# Reading a binding site on phospholipase D, one mutation at a time

A tyrosine with a lysine right after it gives this site its character: a flat aromatic ring beside a long, positively charged side chain. The target is phospholipase D from Serratia plymuthica, and the binder is an 87-residue helical miniprotein. Everything here, structures and outcomes alike, was computed; no binding was measured.

The target sequence: MPAAQANTSVVTGFSPNGEALRLVIGTIASANTRVDVAAYTFTSKPVAEALVNALRRGVQVRVVADYKQNADRYSAITFLANQGVAVRLNDKYLAQHNKFLIVDSVTVQTGSFNYSSAASYKNAENVIVLLNAPGVASDYQSTFDQLWAEGQQVNKTY

The starting binder: GISPEQRRLIELQKRVFEEAKLPFDAEMMIRLAAEGASLEELIEALRKEWFEGDEKEEFGRELKAAAKAGASPEEFAKLFARFLLRP

Modelled complex:
Amino acid sequence: MPAAQANTSVVTGFSPNGEALRLVIGTIASANTRVDVAAYTFTSKPVAEALVNALRRGVQVRVVADYKQNADRYSAITFLANQGVAVRLNDKYLAQHNKFLIVDSVTVQTGSFNYSSAASYKNAENVIVLLNAPGVASDYQSTFDQLWAEGQQVNKTY
Amino acid sequence: GISPEQRRLIELQKRVFEEAKLPFDAEMMIRLAAEGASLEELIEALRKEWFEGDEKEEFGRELKAAAKAGASPEEFAKLFARFLLRP
């Protein structure tokens, strides 16, 4: 049974008025099966909480982030690991500078937005979400899978 | 427990963020303080969250200098405010 022509939708959001943050959180909140995040800087508590809430709903959640930006005991990465989110740090590049997430193999959020309060409220940022875009999601998934395979697991600190 | 100096820093930072009309994550700061974070480490968490690029590096240098000088909660908060409230 061929699916009805599924329409790819595009939604945009910008900082610093909080719009980009709300779009990112809303995209995570829509997840039913999987969220995979590639991050440069990850310090945003609202984004981290959205991921933990997804995990609590039974969604498979993975985060791979840049090592140098996130390797400390007080980072949101440590919080995520302690909450049971699968987290790795990637040190293979000068900077792992991606800032994207993939939801349910069909949705991609990308743009300039680091997962941080500066990106939410101080910087001029752009976010784009491509909904129902399995081809784009597949390309991003391949990149995520490589970054993940290269990463080192972050263990719980408690 | 949270020390008096940690508590004072958190209260001062709350006021700085109120003046800036920006959200302040007091829960995170209280948690880090309860886990034994120094005053420098508490401010470092805010640096990582709120500053990027050249501003992040410039602030980092000044934060290290302030810590070496034995900065008070008031001195740390003034330093952070000087950067957060830049036009």

The tyrosine is the target's Tyr121, and the lysine is Lys122. In the starting model, the binder's Leu22, Pro23 and Trp50 all packed against Tyr121, and Trp50 also reached Lys122. Nearby, the binder's Glu49 met the target's Thr43, Ser117 and Ala118, while its Glu52 hydrogen-bonded to Asn114, Ser116 and Asn123. Further out, binder Asp25 formed a salt bridge with target Lys45, binder Lys48 formed one with Asp72, and binder Leu32 packed on Tyr74.

Each mutant below carried a single mutation and was compared with the parent sequence, meaning the best design up to that point.

## 1. A37I

The first mutation was A37I, in a loop of the binder. Under it, the interface with the target was predicted to become neither stronger nor weaker. Ala37 had no steady contact with the target, whereas Ile37 packed on Tyr74. The larger nonpolar side chain found a partner, but that contact apparently added little. The parent sequence stayed as it was.

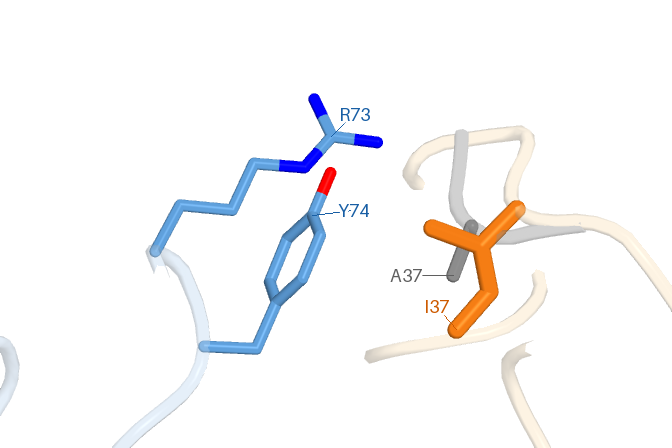
A37I beside target residues Arg73 and Tyr74, with the old side chain in gray, the new one in orange and the target's residues in blue. These views use one predicted model apiece and draw its polar contacts as dashes; the text goes by what most predictions agree on, which may be fewer bonds.

## 2. L32W

Next came L32W, on the binder's second helix. Its predicted consequence for complex formation was a gain. Leu32 had packed on the target's Tyr74; Trp32 kept that contact and added Ser75. Elsewhere, binder Asp25 now packed on Lys45, and binder Met28 packed on Lys45 and Phe79. A likely reason is the larger aromatic surface of tryptophan, which can cover more of the target. L32W was carried forward into the parent sequence.

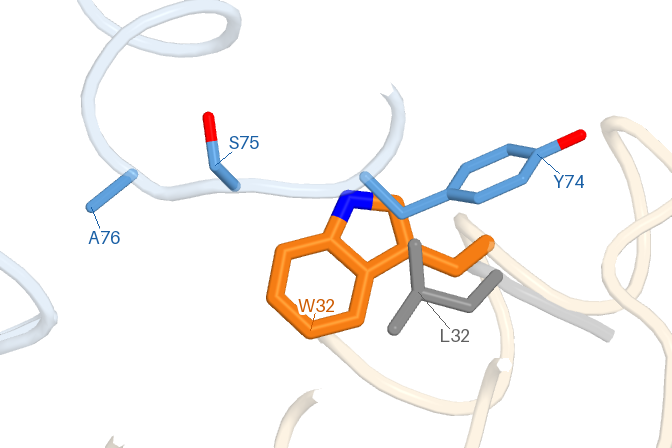
L32W beside target residues Tyr74, Ser75 and Ala76.

## 3. D25E

D25E lengthened an acidic side chain in the loop before the second helix. By prediction, it seemed not to matter for binding. Asp25 had both packed on the target's Lys45 and formed a salt bridge with it; Glu25 kept only the packing. Since both residues carry a negative charge, the general attraction to Lys45 probably survived the loss of the defined salt bridge. The parent sequence kept Asp25.

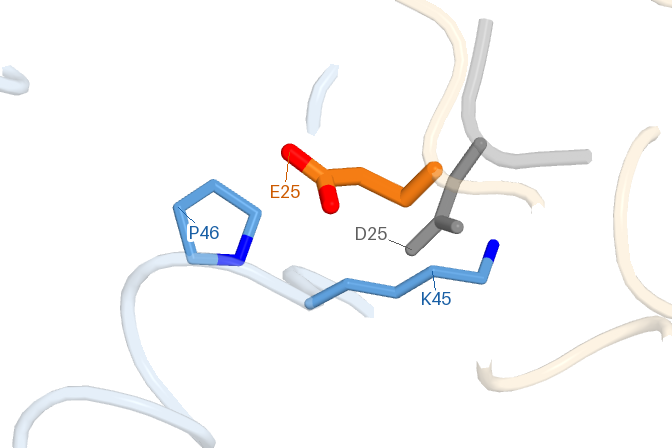
D25E beside target residues Lys45 and Pro46.

## 4. M28K

M28K put a positive charge on the second helix. The mutant was predicted to be a weaker binder of the target than the parent sequence. Met28 had packed on Lys45 and Phe79, but Lys28 held no steady contact with the target, and binder Leu22 also lost its packing on Tyr121. A positive charge near the target's own Lys45 was probably unwelcome. Met28 was retained.

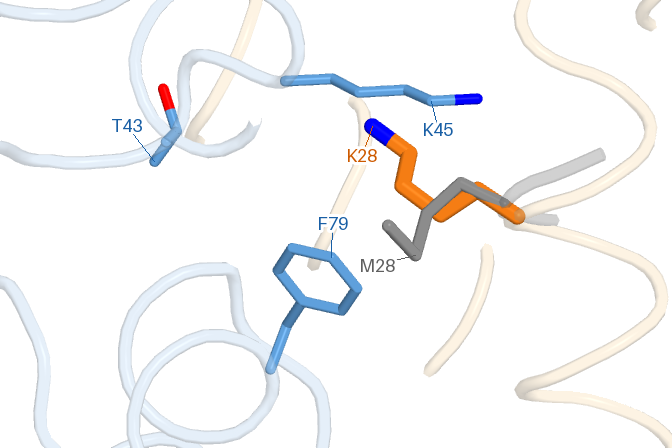
M28K beside target residues Thr43, Lys45 and Phe79.

## 5. E49F

E49F replaced an acid on the third helix with an aromatic ring. Carrying it, the complex was predicted to be far less stable than the parent's. Glu49 had packed on Thr43 and Ser117, and its side chain had hydrogen-bonded to Ser117. Phe49 kept the packing on Thr43 and the backbone hydrogen bonds with Ser117 and Ala118, but lost the side chain's contacts with Ser117. Binder Trp32 also let go of Ser75. Phenylalanine has no polar group to offer the serine, which may explain much of the drop. Glu49 stayed.

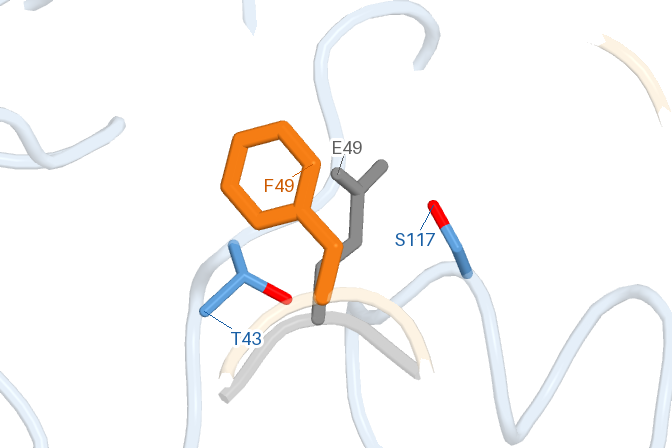
E49F beside target residues Thr43 and Ser117.

## 6. W50F

W50F, one position along the same helix, exchanged a large aromatic side chain for a smaller one. Summed up in a word, the predicted effect was: worse. Trp50 had packed on Ser117, Tyr121 and Lys122. Phe50 packed only on Ser117, although its backbone gained a hydrogen bond to Lys122. The smaller ring probably covered too little of the target. Trp50 remained in the parent sequence.

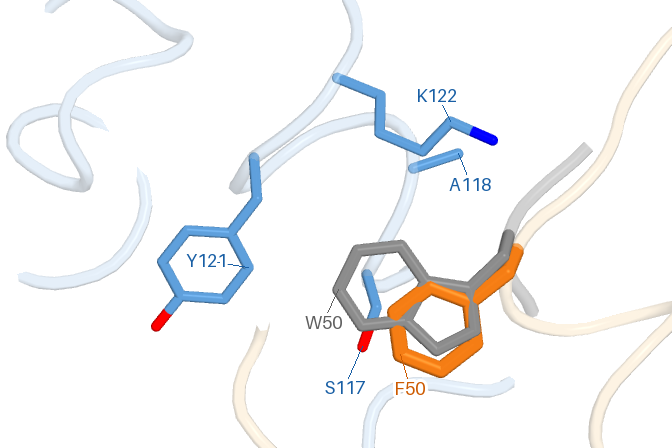
W50F beside target residues Ser117, Ala118, Tyr121 and Lys122.

## 7. E49L

E49L returned to position 49, this time with a nonpolar, non-aromatic side chain. Under this mutation, the interface was predicted to become much weaker. The model could not place the mutant reliably against the target, so its new contacts cannot be read. What was at stake was Glu49's packing on Thr43 and Ser117 and its hydrogen bond to Ser117. Leucine cannot form that side-chain hydrogen bond, a plausible part of the problem. The parent sequence did not change.

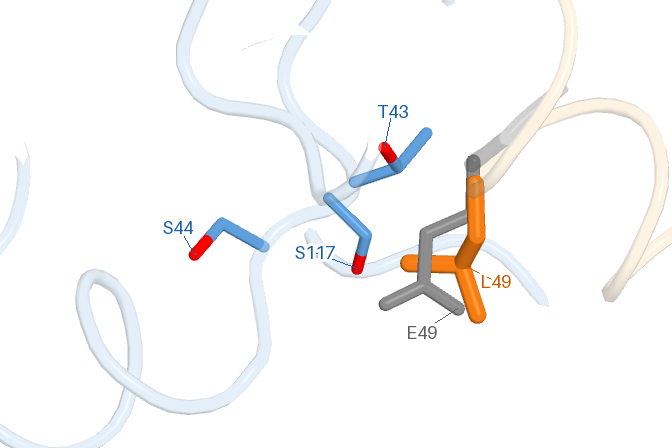
E49L beside target residues Thr43, Ser44 and Ser117.

## 8. P23Y

P23Y placed an aromatic residue in the loop that faces Tyr121. The predicted consequence for complex formation was a loss. Pro23 had packed on Tyr121, while Tyr23 packed on the target's Pro46 instead. The bulkier side chain appears to have given up a useful contact for a less valuable one. Pro23 was kept.

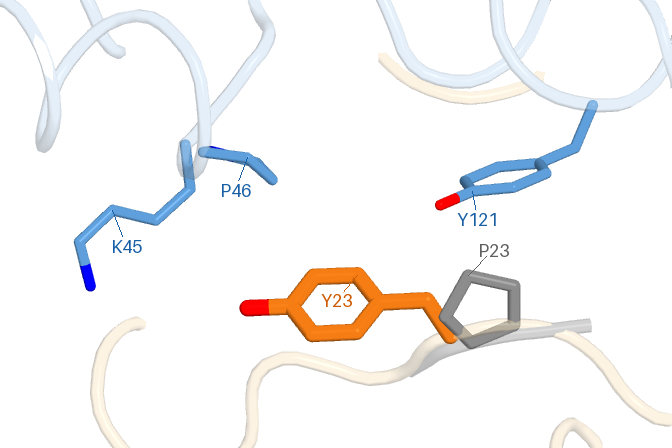
P23Y beside target residues Lys45, Pro46 and Tyr121.

## 9. E49Y

E49Y tried a side chain at position 49 that is aromatic but also carries a hydroxyl group. It seemed, by prediction, to hurt binding badly. Again the modelled pose was too uncertain to say what replaced Glu49's contacts with Thr43, Ser117 and Ala118. Tyrosine is polar at its tip but is bulky and lacks the acid's negative charge, so a hydroxyl alone was probably no substitute. Glu49 held its place.

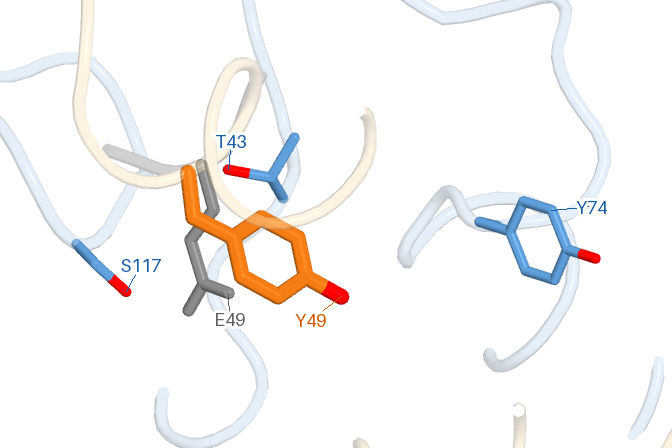
E49Y beside target residues Thr43, Tyr74 and Ser117.

## 10. L22Y

L22Y brought an aromatic ring to the loop next to Pro23. Set against the parent sequence, the mutant was predicted to be a stronger binder of the target. Leu22 had packed on Tyr121 alone; Tyr22 packed on both Tyr121 and Lys122. The larger, aromatic side chain probably suits this pair better than leucine does. L22Y joined L32W in the parent sequence.

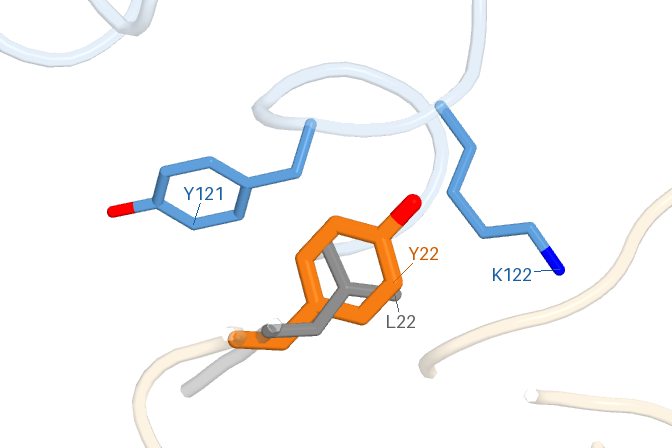
L22Y beside target residues Tyr121 and Lys122.

## 11. E49D

E49D kept the acid at position 49 but shortened it. With it, the complex was predicted to be more stable than the parent's. Glu49's packing on Thr43 and Ser117 and its backbone hydrogen bonds with Ser117 and Ala118 all persisted. Asp49's side chain hydrogen-bonded to Thr43 as well as Ser117, and also to the backbone of Ser117. In exchange, binder Glu52 lost its hydrogen bonds to Asn114 and Ser116. The shorter acid seems to fit these small hydroxyl-bearing residues better. E49D was carried forward.

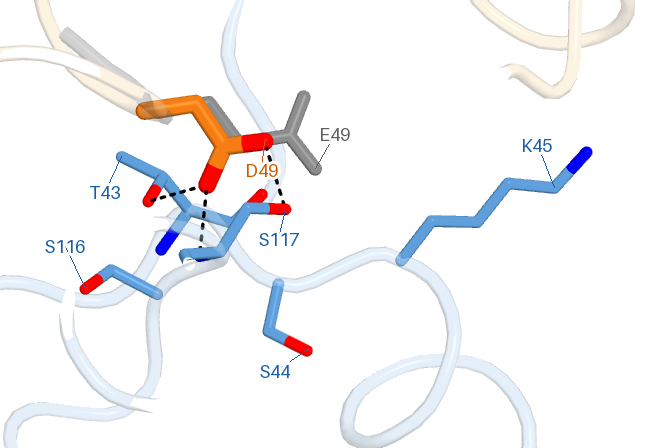
E49D beside target residues Thr43, Ser44, Lys45, Ser116 and Ser117.

## 12. R31K

R31K swapped one positively charged residue for another on the second helix. In a word, the predicted effect was neutral. Arg31 had packed on the target's Phe79, and Lys31 did the same. Both side chains are long and positively charged, which probably made them interchangeable here. The parent sequence kept Arg31.

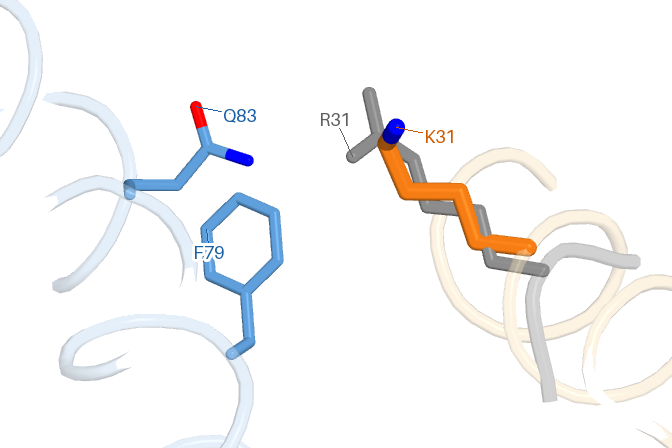
R31K beside target residues Phe79 and Gln83.

## 13. E52P

E52P replaced an acid with a rigid, nonpolar residue in the loop after the third helix. The interface was predicted to become weaker. Glu52 had packed on Ala118 and hydrogen-bonded to Asn123; Pro52 kept only the packing. The change also removed a negative charge close to the target's Glu125, and two hydrogen bonds appeared elsewhere: one from binder Glu35's backbone to Tyr74, and one from binder Lys48 to the backbone of Gln69. These did not make up the difference, so the lost bond to Asn123 probably mattered. Glu52 stayed.

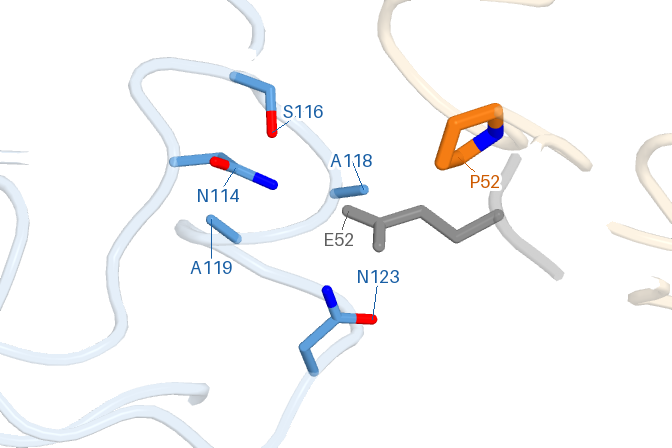
E52P beside target residues Asn114, Ser116, Ala118, Ala119 and Asn123.

## 14. W50D

W50D put a small, charged side chain where the tryptophan had been. For complex formation, the predicted consequence was a large loss. No trustworthy placement emerged for the mutant, so only the old contacts can be described: Trp50's packing on Ser117, Tyr121 and Lys122. Aspartate is too small and too polar to replace that aromatic surface, which is the likely reason. Trp50 remained.

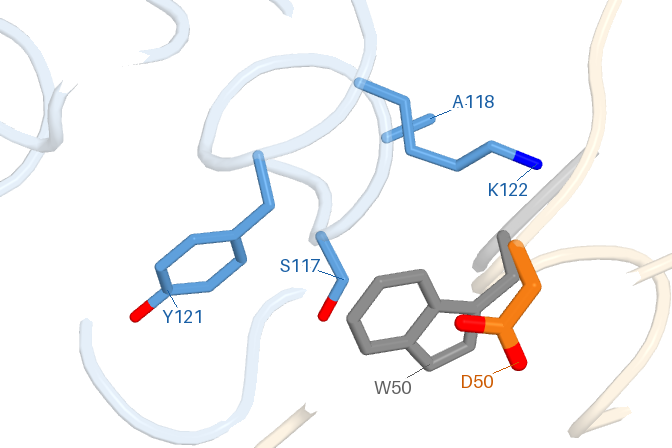
W50D, laid onto the earlier design's pose, beside target residues Ser117, Ala118, Tyr121 and Lys122.

## 15. E55V

E55V removed a negative charge from the fourth helix. The prediction was that it seemed not to matter for binding. Glu55 had formed a salt bridge with the target's Lys122, and Val55 touched nothing steadily. Yet Lys122 gained hydrogen bonds from binder Tyr22 and from the backbone of binder Leu84, which may have offset the loss. Glu55 was kept.

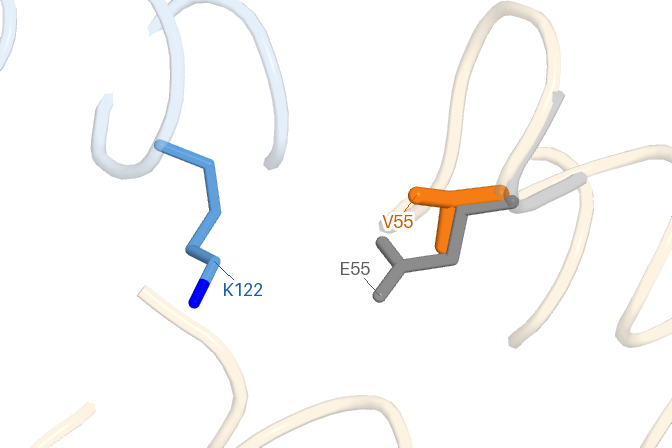
E55V beside target residue Lys122.

## 16. L84D

L84D introduced a negative charge on the fifth helix, near the end of the binder. The mutant was predicted to be a far weaker binder than the parent sequence. The contacts do not explain this: both Leu84 and Asp84 had only marginal contact with Lys122, and the model even gained hydrogen bonds from binder Lys48 to the backbone of Gln69 and from binder Glu52 to Asn114. Leu84 stayed.

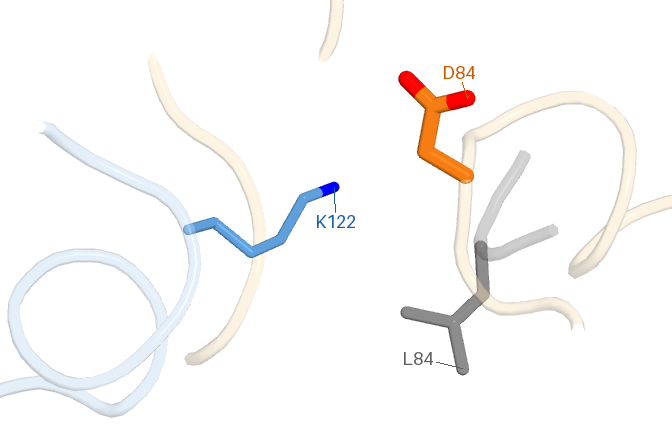
L84D beside target residue Lys122.

## 17. Y22F

Y22F took the hydroxyl group off Tyr22 and left the ring. The complex was predicted to be as stable as the parent's. Phe22 packed on Tyr121 and Lys122, just as Tyr22 had. The shared aromatic ring, rather than the hydroxyl, probably does the work here. The parent sequence kept Tyr22.

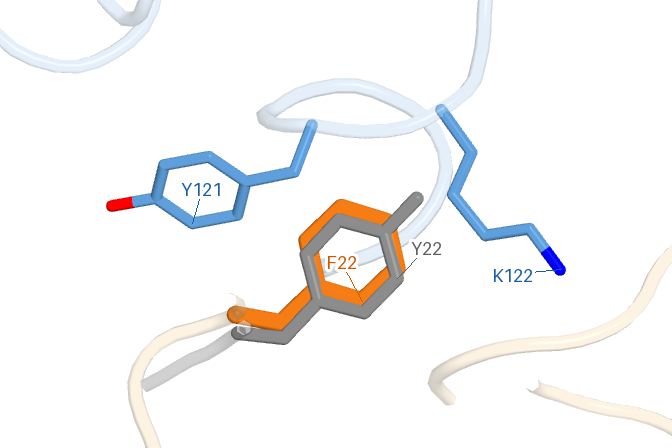
Y22F beside target residues Tyr121 and Lys122.

## The final design

The best design was the E49D mutant, which combined L32W, L22Y and E49D. It was predicted to bind far better than the starting design, and its modelled interface was confident.

The final binder: GISPEQRRLIELQKRVFEEAKYPFDAEMMIRWAAEGASLEELIEALRKDWFEGDEKEEFGRELKAAAKAGASPEEFAKLFARFLLRP

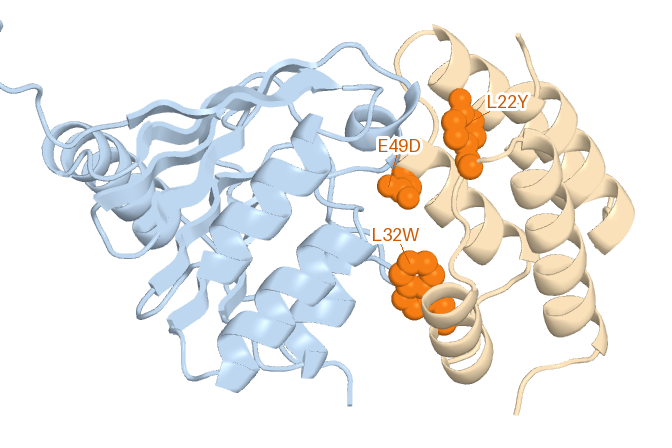
The whole final complex, with the target in pale blue, the binder in pale orange and the side chains that differ from the start as orange spheres.

## What this target wants from a binder

The predictions favor an aromatic surface over Tyr121 and Lys122. At binder position 50, tryptophan was preferred: phenylalanine was worse and aspartate far worse. At position 22, either tyrosine or phenylalanine served, and tyrosine improved on leucine. Position 23 was different, with proline favored over tyrosine, so adding a ring nearby is no guarantee of a gain.

Beside Thr43 and Ser117, position 49 calls for a short acid. Aspartate was predicted to be better than glutamate, while phenylalanine, leucine and tyrosine were all far worse. At position 52, glutamate was favored over proline, plausibly for its hydrogen bond to Asn123.

Around Tyr74, Ser75, Lys45 and Phe79, the predictions favor tryptophan over leucine at position 32 and methionine over lysine at position 28. Position 25 accepted either acid near Lys45, and position 31 accepted either arginine or lysine against Phe79. Positions 37 and 55 tolerated the changes tried, so they look like places with some freedom.

The things to avoid are a positive charge at position 28, loss of the acid at 49, loss of the large ring at 50, and aspartate at 84, though the contacts leave that last penalty unexplained. Most of these lessons rest on one or two substitutions, and all of them await testing at the bench.